# Side-chain swaps in a minibinder against a DC1 domain-containing protein

The target is a DC1 domain-containing protein from Malvaceae.

Target sequence: MSRWTKRKMPKHHTYFPLRPCVKHYSHNHPLRPIDQIQEDEELVCSGCGLRVIGSTLMCTKSDCDFLLHKSCFKLNPLLLHQSHPNHFLQLLPTPPHNANFFICDACNDYGTGFDYHCSLCKFNLHVGCSRLPKTVNHMDHQHLLTLYYSFSCIDHNITSFVCDACGQHIENKLWVYYCDKCDYGIHSRCTIPQCTDHIYDSV

Starting binder: MKTEIIEVNGKEFKVYIEDEGKRKYAQVDNAEDGDMVMTIDLGKKKPSYSKLEEDMTEEEKEEHKEIYKEVLKLL

Predicted complex (target, then binder):
């Protein structure tokens, strides 16, 4: 018996009805909002692949592990993103073409759930990458870093670029956080995310 | 893709319109901060708001309805 079923509901829950179920187009079964997830539980959002803490929407079928962040439940099914400004992206609940994964054009890492996708260009973004801020105040650097969608947006004379956070090469087509005043740049994933944790990224 | 500007309640919004023949849709951004407010797909009965209606005040709901009405005139 999992610790989950014993600790999920506060004891006074019996005095209040369960929250109503809701439907989401990404899943065939109703989802139930759950307001409190214990910090030691290792739940992963079926949409974005990141850890769930606090509130979630969980599938009501007993043998189904599907669940979403509240923020992932709210995701808009259409998106015009500045990294792909000529075409709208559509939110796909699973990778296209019966694939088990997609490769994100922002970071070159795999994704297995929700995919902001352009079928015309075969362009794909993680949900998390699609929400990256235009600027970050990174503690390892005294100036703001600006998000660029490729090296060609920075300087056409750069022939190689090494991430100042991890020391690894940054491929030309990947997104980069870069300081316009100092030749300082890092992978988009090498920022210190305030609310994301990559513990359970599937590969 | 066409871009238009509309004004509602003294605020400006940028409207990005795509017409694919069988499907016509738009995204509406707040012009001041660039944040998405809604998307509209003419094949759907309702817009998709960036903010859930349960999280909106009545004033916000009315403003969103007015934006939607103005954008529909462009589509």
């Amino acid at each position: 018996m999992s610790r989950w079923t014993k600790r999920k509901m506060p004891k006074h829950h019996t005095y209040f009805p369960l929250r109503p179920c809701v439907k989401h187009y990404s899943h065939n079964h109703p989802l139930r909002p759950i307001d409190q997830i214990q910090e030691d539980e290792e739940l992963v959002c079926s949409g974005c692949g990141l850890r769930v803490i606090g509130s979630t929407l969980m599938c009501t079928k007993s043998d189904c592990d599907f669940l979403l962040h509240k923020s992932c439940f709210k995701l808009n099914p259409l998106l015009l993103h500045q990294s792909h400004p000529n075409h709208f992206l559509q939110l796909l609940p699973t990778p296209p073409h019966n694939a088990n994964f997609f490769i994100c054009d922002a970071c070159n890492d795999y994704g297995t759930g929700f995919d902001y996708h352009c079928s015309l260009c075969k362009f794909n973004l993680h949900v998390g990458c699609s929400r990256l801020p235009k600027t970050v105040n990174h503690m390892d650097h005294q100036h703001l870093l600006t998000l660029y969608y490729s090296f060609s947006c920075i300087d056409h004379n750069i022939t190689s670029f090494v991430c100042d956070a991890c020391g690894q090469h940054i491929e030309n087509k990947l997104w980069v956080y870069y300081c316009d005043k100092c030749d300082y740049g890092i992978h988009s994933r090498c920022t210190i995310p305030q609310c994301t944790d990559h513990i359970y990224d599937s590969v | 893709m066409k871009t238009e500007i509309i004004e509602v309640n003294g605020k400006e919004f940028k409207v990005y319109i795509e017409d694919e023949g069988k499907r016509k849709y738009a995204q509406v951004d707040n012009a001041e901060d660039g944040d998405m407010v809604m998307t509209i797909d003419l094949g759907k009965k309702k817009p998709s708001y960036s903010k859930l209606e349960e999280d909106m005040t009545e004033e916000e709901k009315e403003e969103h309805k007015e934006i939607y009405k103005e954008v529909l005139k462009l589509l």

All structures and binding outcomes here are computed predictions, and none comes from an experiment.

## Strands and loops facing target Leu80 and Asn76

The first design makes the swap Tyr16Leu on binder strand 2, where the tyrosine rests against target Leu80. Predicted affinity stands far below that of the parent, here the starting binder. No reliable bound pose emerges, suggesting that leucine cannot replace the reach and broad face of an aromatic ring.

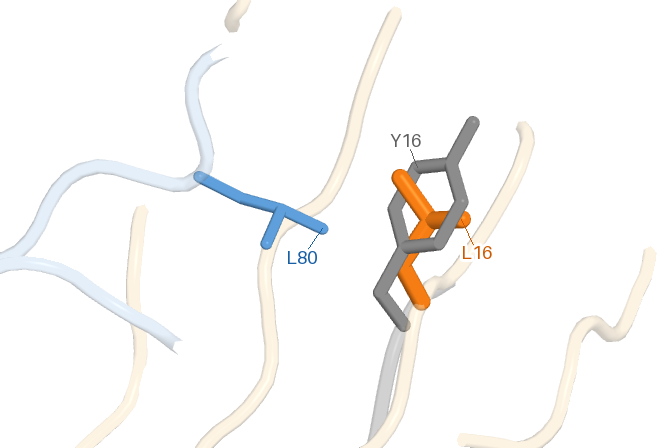
Tyr16Leu beside target Leu80, with the old side chain gray, the new one orange and the target blue. Here and below, any dashes link polar atoms that lie close in one sampled model; the description keeps to bonds found in a majority of the models.

The next design combines Met1Lys, Arg23Ala, Met36Leu and Leu52Phe. Binder Met1 touches target Leu80, Asn86 and Phe88, while the other three meet target Gln90, Asn76 and Lys74, respectively. When these swaps are applied, binding is expected to weaken sharply. The complex cannot be modelled with confidence. Placing a charge beside nonpolar residues at position 1 may contribute, but no swap is isolated.

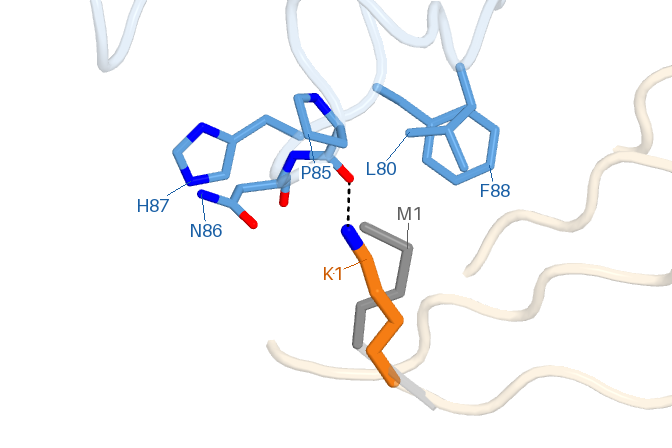
Met1Lys near target Leu80, Asn86 and Phe88.

Ser48His changes a strand 5 residue whose backbone hydrogen-bonds to target Asn76. In its presence, modelled binding appears enhanced, and this design becomes the parent. The histidine hydrogen-bonds to target Asn76 and lies against both it and Pro77, so its ring probably covers surface that serine cannot reach. Binder Glu18 and Arg23 also gain hydrogen bonds to the backbone of target Phe88.

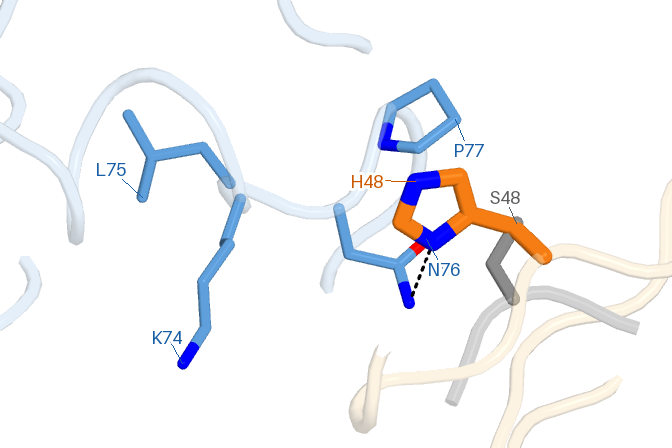
Ser48His beside target Asn76 and Pro77.

Gln27Asp, on strand 3, replaces an amide that hydrogen-bonds to the backbone of target Leu80 and touches target Phe88. Computed affinity falls far below the parent's, with no dependable pose. Aspartate is shorter, charged and unable to donate a side-chain hydrogen bond, which likely suits this nonpolar patch poorly.

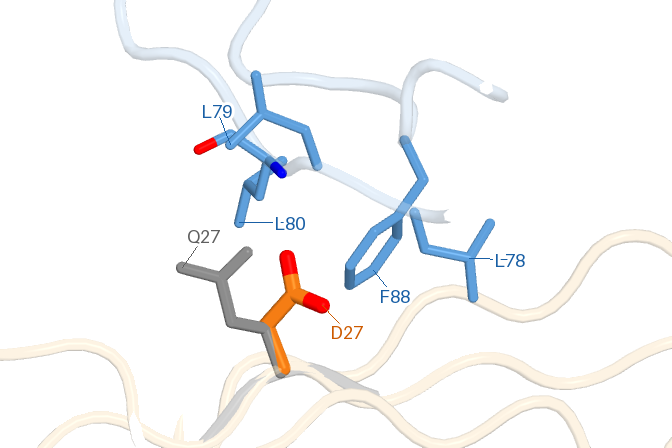
Gln27Asp laid onto the parent's pose, near target Leu80 and Phe88.

## The sheet around target Phe88 and its flanks

Glu20Gln neutralizes a strand 2 residue that only grazes target His87 and Leu120. With this swap, binding is predicted to strengthen, and the design becomes the parent. The glutamine is just as peripheral, and binder Met36 loses its packing against target Asn76, so the contacts do not explain the gain.

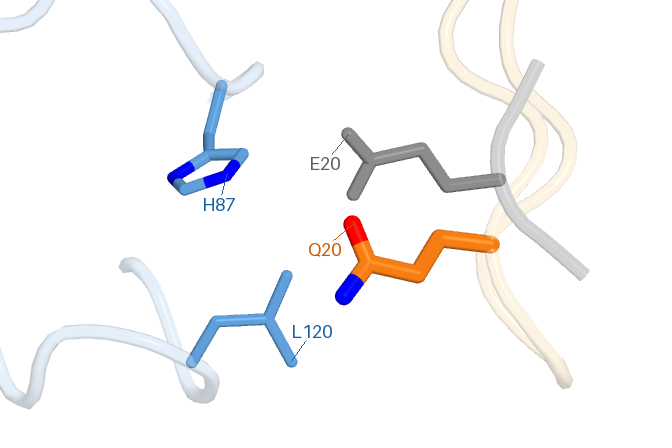
Glu20Gln near target His87 and Leu120.

Tyr16Ala, Tyr25Glu, Ala26Pro and His48Tyr come together. In the parent, Tyr16 meets target Leu80, Tyr25 meets target Leu78, Phe88 and Gln90, Ala26 brushes target Phe88, and His48 covers target Asn76 and Pro77. Modelled binding appears greatly diminished. The binder adopts another pose, with its Glu25 forming a salt bridge to target Lys23 and its Tyr48 against target Cys21 and Pro30. Removing two rings and putting proline in a strand plausibly disrupts the original binding face.

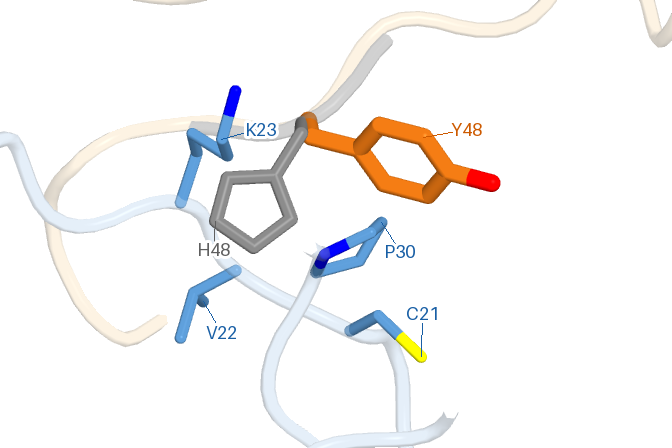
His48Tyr near target Cys21 and Pro30, with the parent laid onto the new pose.

Another design joins Met1Tyr, Tyr16Leu, Glu18Tyr and Ile40Tyr. The first three original residues collectively cover target Leu80 and Asn86 through Phe88, while binder Ile40 skims target Leu78. Predicted affinity stands far below that of the parent, and the binder's placement is uncertain. Tyr16Leu, already damaging alone, could be enough to explain this.

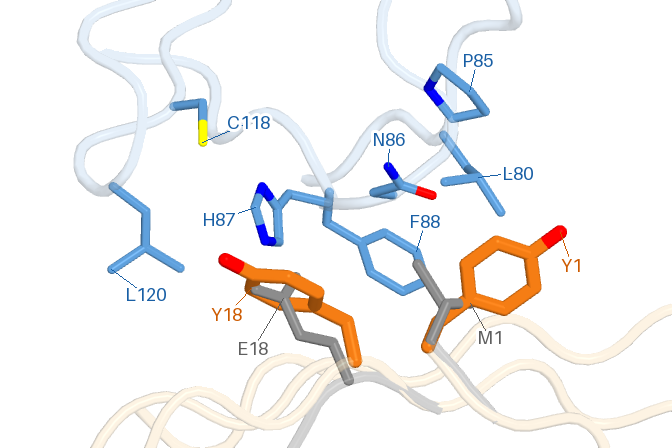
Glu18Tyr and Met1Tyr laid onto the parent's pose, near target Leu80, His87 and Phe88.

Tyr16Trp, Glu18Gln, Arg23Glu and Tyr25Leu alter strands 2 and 3. The two tyrosines between them cover target Leu78, Leu80, Phe88 and Gln90, and the two charged residues bond to the backbone of target Phe88. When the swaps are applied, binding is expected to weaken greatly. Binder Trp16 and Gln18 keep their main contacts, but Leu25 loses target Gln90 and binder Glu23 has no lasting partner. These losses are plausible causes, though their effects cannot be separated.

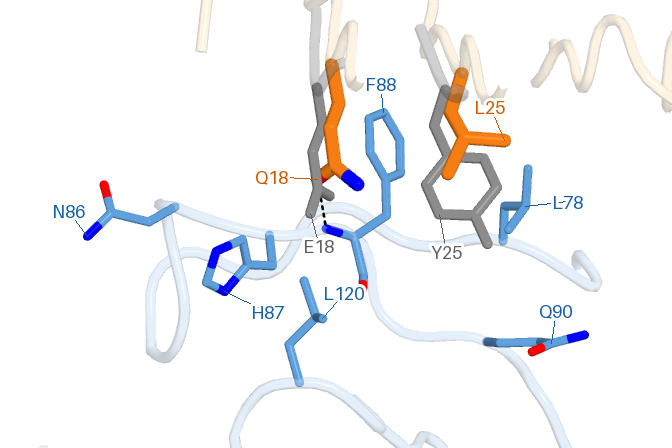
Glu18Gln and Tyr25Leu near target Leu78, Phe88 and Gln90.

Arg23Lys keeps the charge of a strand 3 residue that hydrogen-bonds to target Ser119 and the Phe88 backbone and leans on target Leu120. In its presence, predicted binding appears diminished. Lysine holds none of these contacts, suggesting that arginine's length and branched hydrogen-bonding head supply something that charge alone does not.

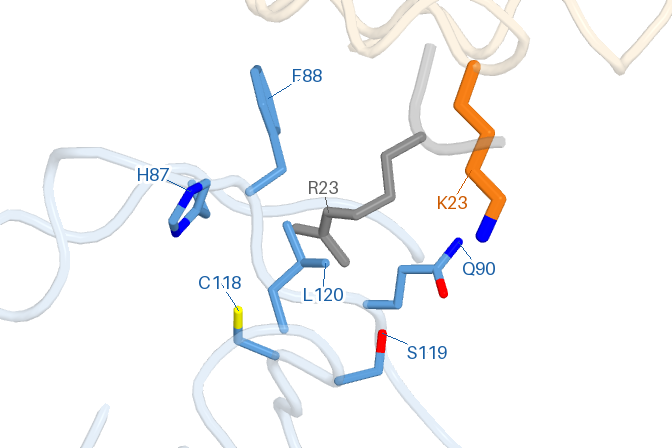
Arg23Lys near target Phe88, Ser119 and Leu120.

The next design carries Lys22Asp, Tyr25Met, Thr39Ser and Lys51Phe. Neither loop lysine steadily touches the target, whereas binder Tyr25 and Thr39 hydrogen-bond to target Gln90 and Asn76, respectively. Computed affinity lies far below the parent's. The methionine and serine still touch target Leu78, but both hydrogen bonds disappear, as do the contacts of binder Arg23. This combined loss probably outweighs the contacts gained elsewhere.

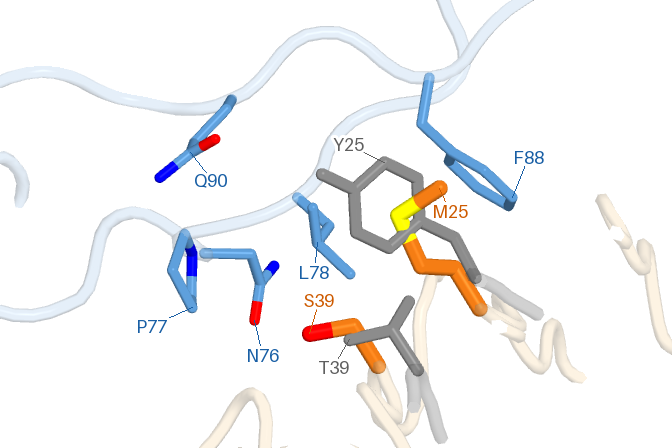
Tyr25Met and Thr39Ser near target Asn76, Leu78, Phe88 and Gln90.

Pro47Val changes a strand 5 residue with no persistent target contact. Binding is predicted to remain about the same, and the parent is retained. Valine also stays clear of the target, which may explain the tolerance despite some shifts in other contacts.

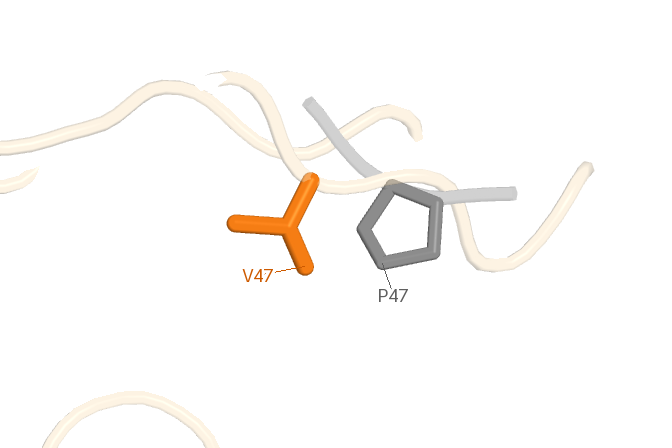
Pro47Val, with no target residue close enough to draw.

Glu18Leu replaces a strand 2 residue that lies against target His87 and Phe88 and hydrogen-bonds to the latter's backbone. Modelled binding appears severely diminished, and no convincing pose is found. The likely difficulty is a bulky nonpolar group placed where the target backbone needs a polar partner.

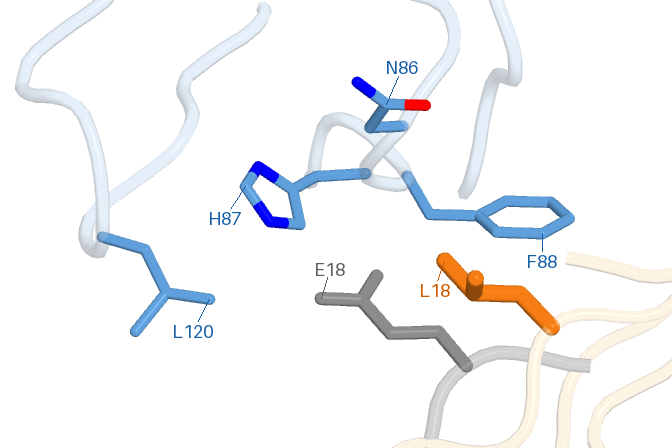
Glu18Leu near target His87 and Phe88.

## Strand 5 and the loops near target Lys74

Met36Ile, Pro47Val, Lys51Arg and Leu52Phe are applied together. In the parent, Met36 grazes target Asn76 and the others make no steady contact. Predicted affinity stands above that of the parent, and all four swaps carry forward. Binder Phe52 nestles against target Lys70, Phe73 and Lys74, and the backbone of binder Arg51 hydrogen-bonds to target Lys74. Binder His48 also engages that lysine, while Ile36 and Val47 make little or no contact. An aromatic ring against the target helix plausibly extends the interface, but no single swap can take the credit.

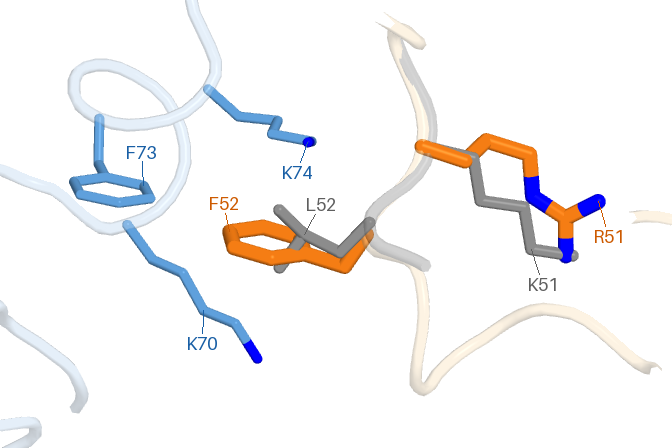
Leu52Phe and Lys51Arg near target Lys70, Phe73 and Lys74, with the earlier binder laid onto the new pose.

Tyr49Phe removes the hydroxyl from a strand 5 residue whose backbone hydrogen-bonds to target Lys74. When it is applied, binding is expected to persist essentially unchanged, and the parent stays. The bond survives, presumably because it does not involve the side chain.

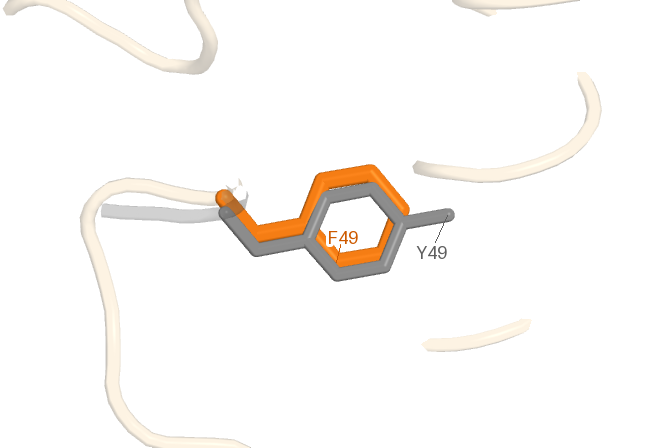
Tyr49Phe, shown without target residues.

## Strands 2 and 3 opposite target Leu78 to Gln90

Glu18Ala, Arg23Thr, Tyr25Phe and Ala26Ile all lie around target Phe88. The first two original residues bond to its backbone, the tyrosine touches it and bonds to target Gln90, and the alanine barely reaches it. With these swaps, modelled binding appears diminished. Binder Ala18 and Phe25 keep some packing, Ile26 remains marginal and Thr23 disengages, leaving none of those hydrogen bonds. Binder Gln20 now bonds to the target Phe88 backbone, which may cushion the loss.

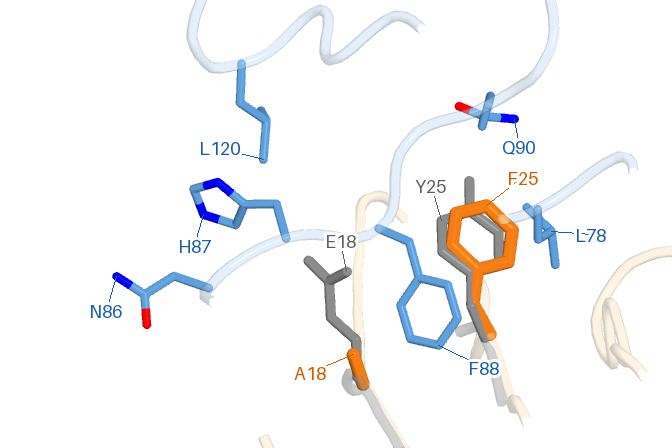
Tyr25Phe and Glu18Ala near target Leu78, Phe88 and Gln90.

Glu18Gln alone removes the charge from the binder residue facing target His87 and Phe88. Computed affinity stands about level with that of the parent, which is kept. Glutamine preserves both the packing and the bond to the target backbone, suggesting that shape and hydrogen bonding matter more here than charge.

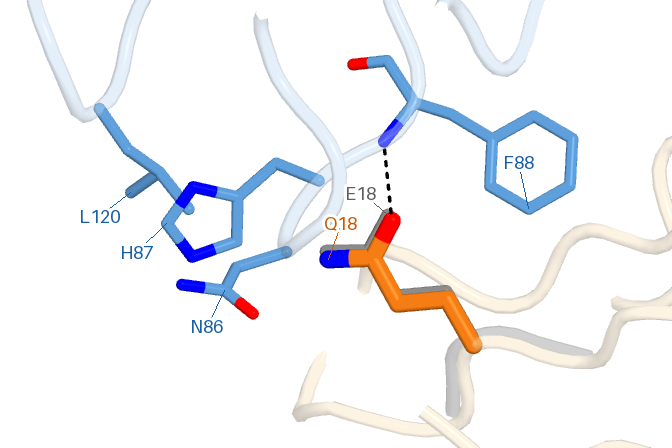
Glu18Gln beside target His87 and Phe88.

Ala26Val enlarges a strand 3 residue at the fringe of target Phe88. Binding is predicted to hold roughly steady, and the swap is not carried forward. Valine also only brushes that ring, so its extra bulk seems to add little.

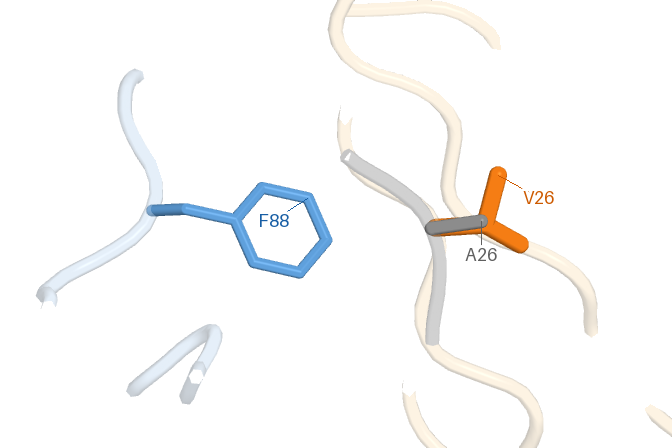
Ala26Val near target Phe88.

Gln27Ile replaces the amide that touches target Leu80 and Phe88 and bonds to the former's backbone. In its presence, predicted binding appears diminished. Isoleucine packs more widely, against target Leu78, Leu79, Leu80 and Phe88, but the hydrogen bond is gone and binder Glu18 loses contact with target His87. The added nonpolar contact apparently does not compensate.

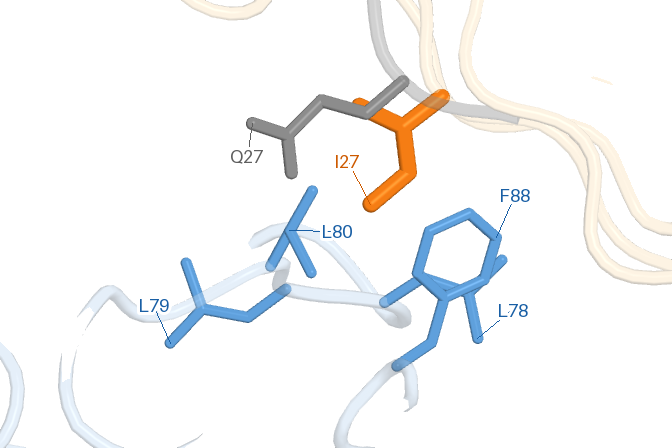
Gln27Ile among target Leu78, Leu79, Leu80 and Phe88.

## The whole interface

The best design carries Glu20Gln, Met36Ile, Pro47Val, Ser48His, Lys51Arg and Leu52Phe. It is predicted to bind far better than the starting binder, and its interface is modelled with confidence.

Best design: MKTEIIEVNGKEFKVYIEDQGKRKYAQVDNAEDGDIVMTIDLGKKKVHYSRFEEDMTEEEKEEHKEIYKEVLKLL

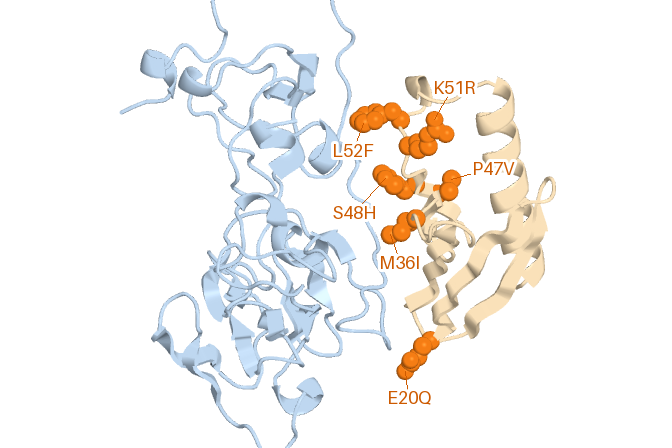
The final complex, with the target pale blue, the binder pale orange and side chains that differ from the start as orange spheres.

The predictions favor a binder that covers the target's nonpolar Leu78, Leu80 and Phe88 while hydrogen-bonding to the nearby backbone. On the binder, single swaps support an aromatic ring at position 16, glutamate or glutamine at 18, arginine at 23 and glutamine at 27. Glutamine is also preferred to glutamate at 20, for no evident structural reason. Binder Met1, Tyr25 and Thr39 add packing and seem worth keeping, although they change only alongside other residues.

Toward target Lys70 through Pro77, the predictions favor histidine at binder position 48 and, as part of a group of swaps, phenylalanine at 52. Binder Ser50 hydrogen-bonds to target Asn76, and binder positions 49 and 51 hold target Lys74 through their backbones. Binder positions 26, 47 and 49 tolerate the modest single swaps tried.

The predictions disfavor leucine at binder position 16 or 18, lysine at 23, and aspartate or isoleucine at 27. Around target Leu80 and Phe88, neither preserving a charge nor adding nonpolar surface appears to substitute for a well-placed hydrogen bond.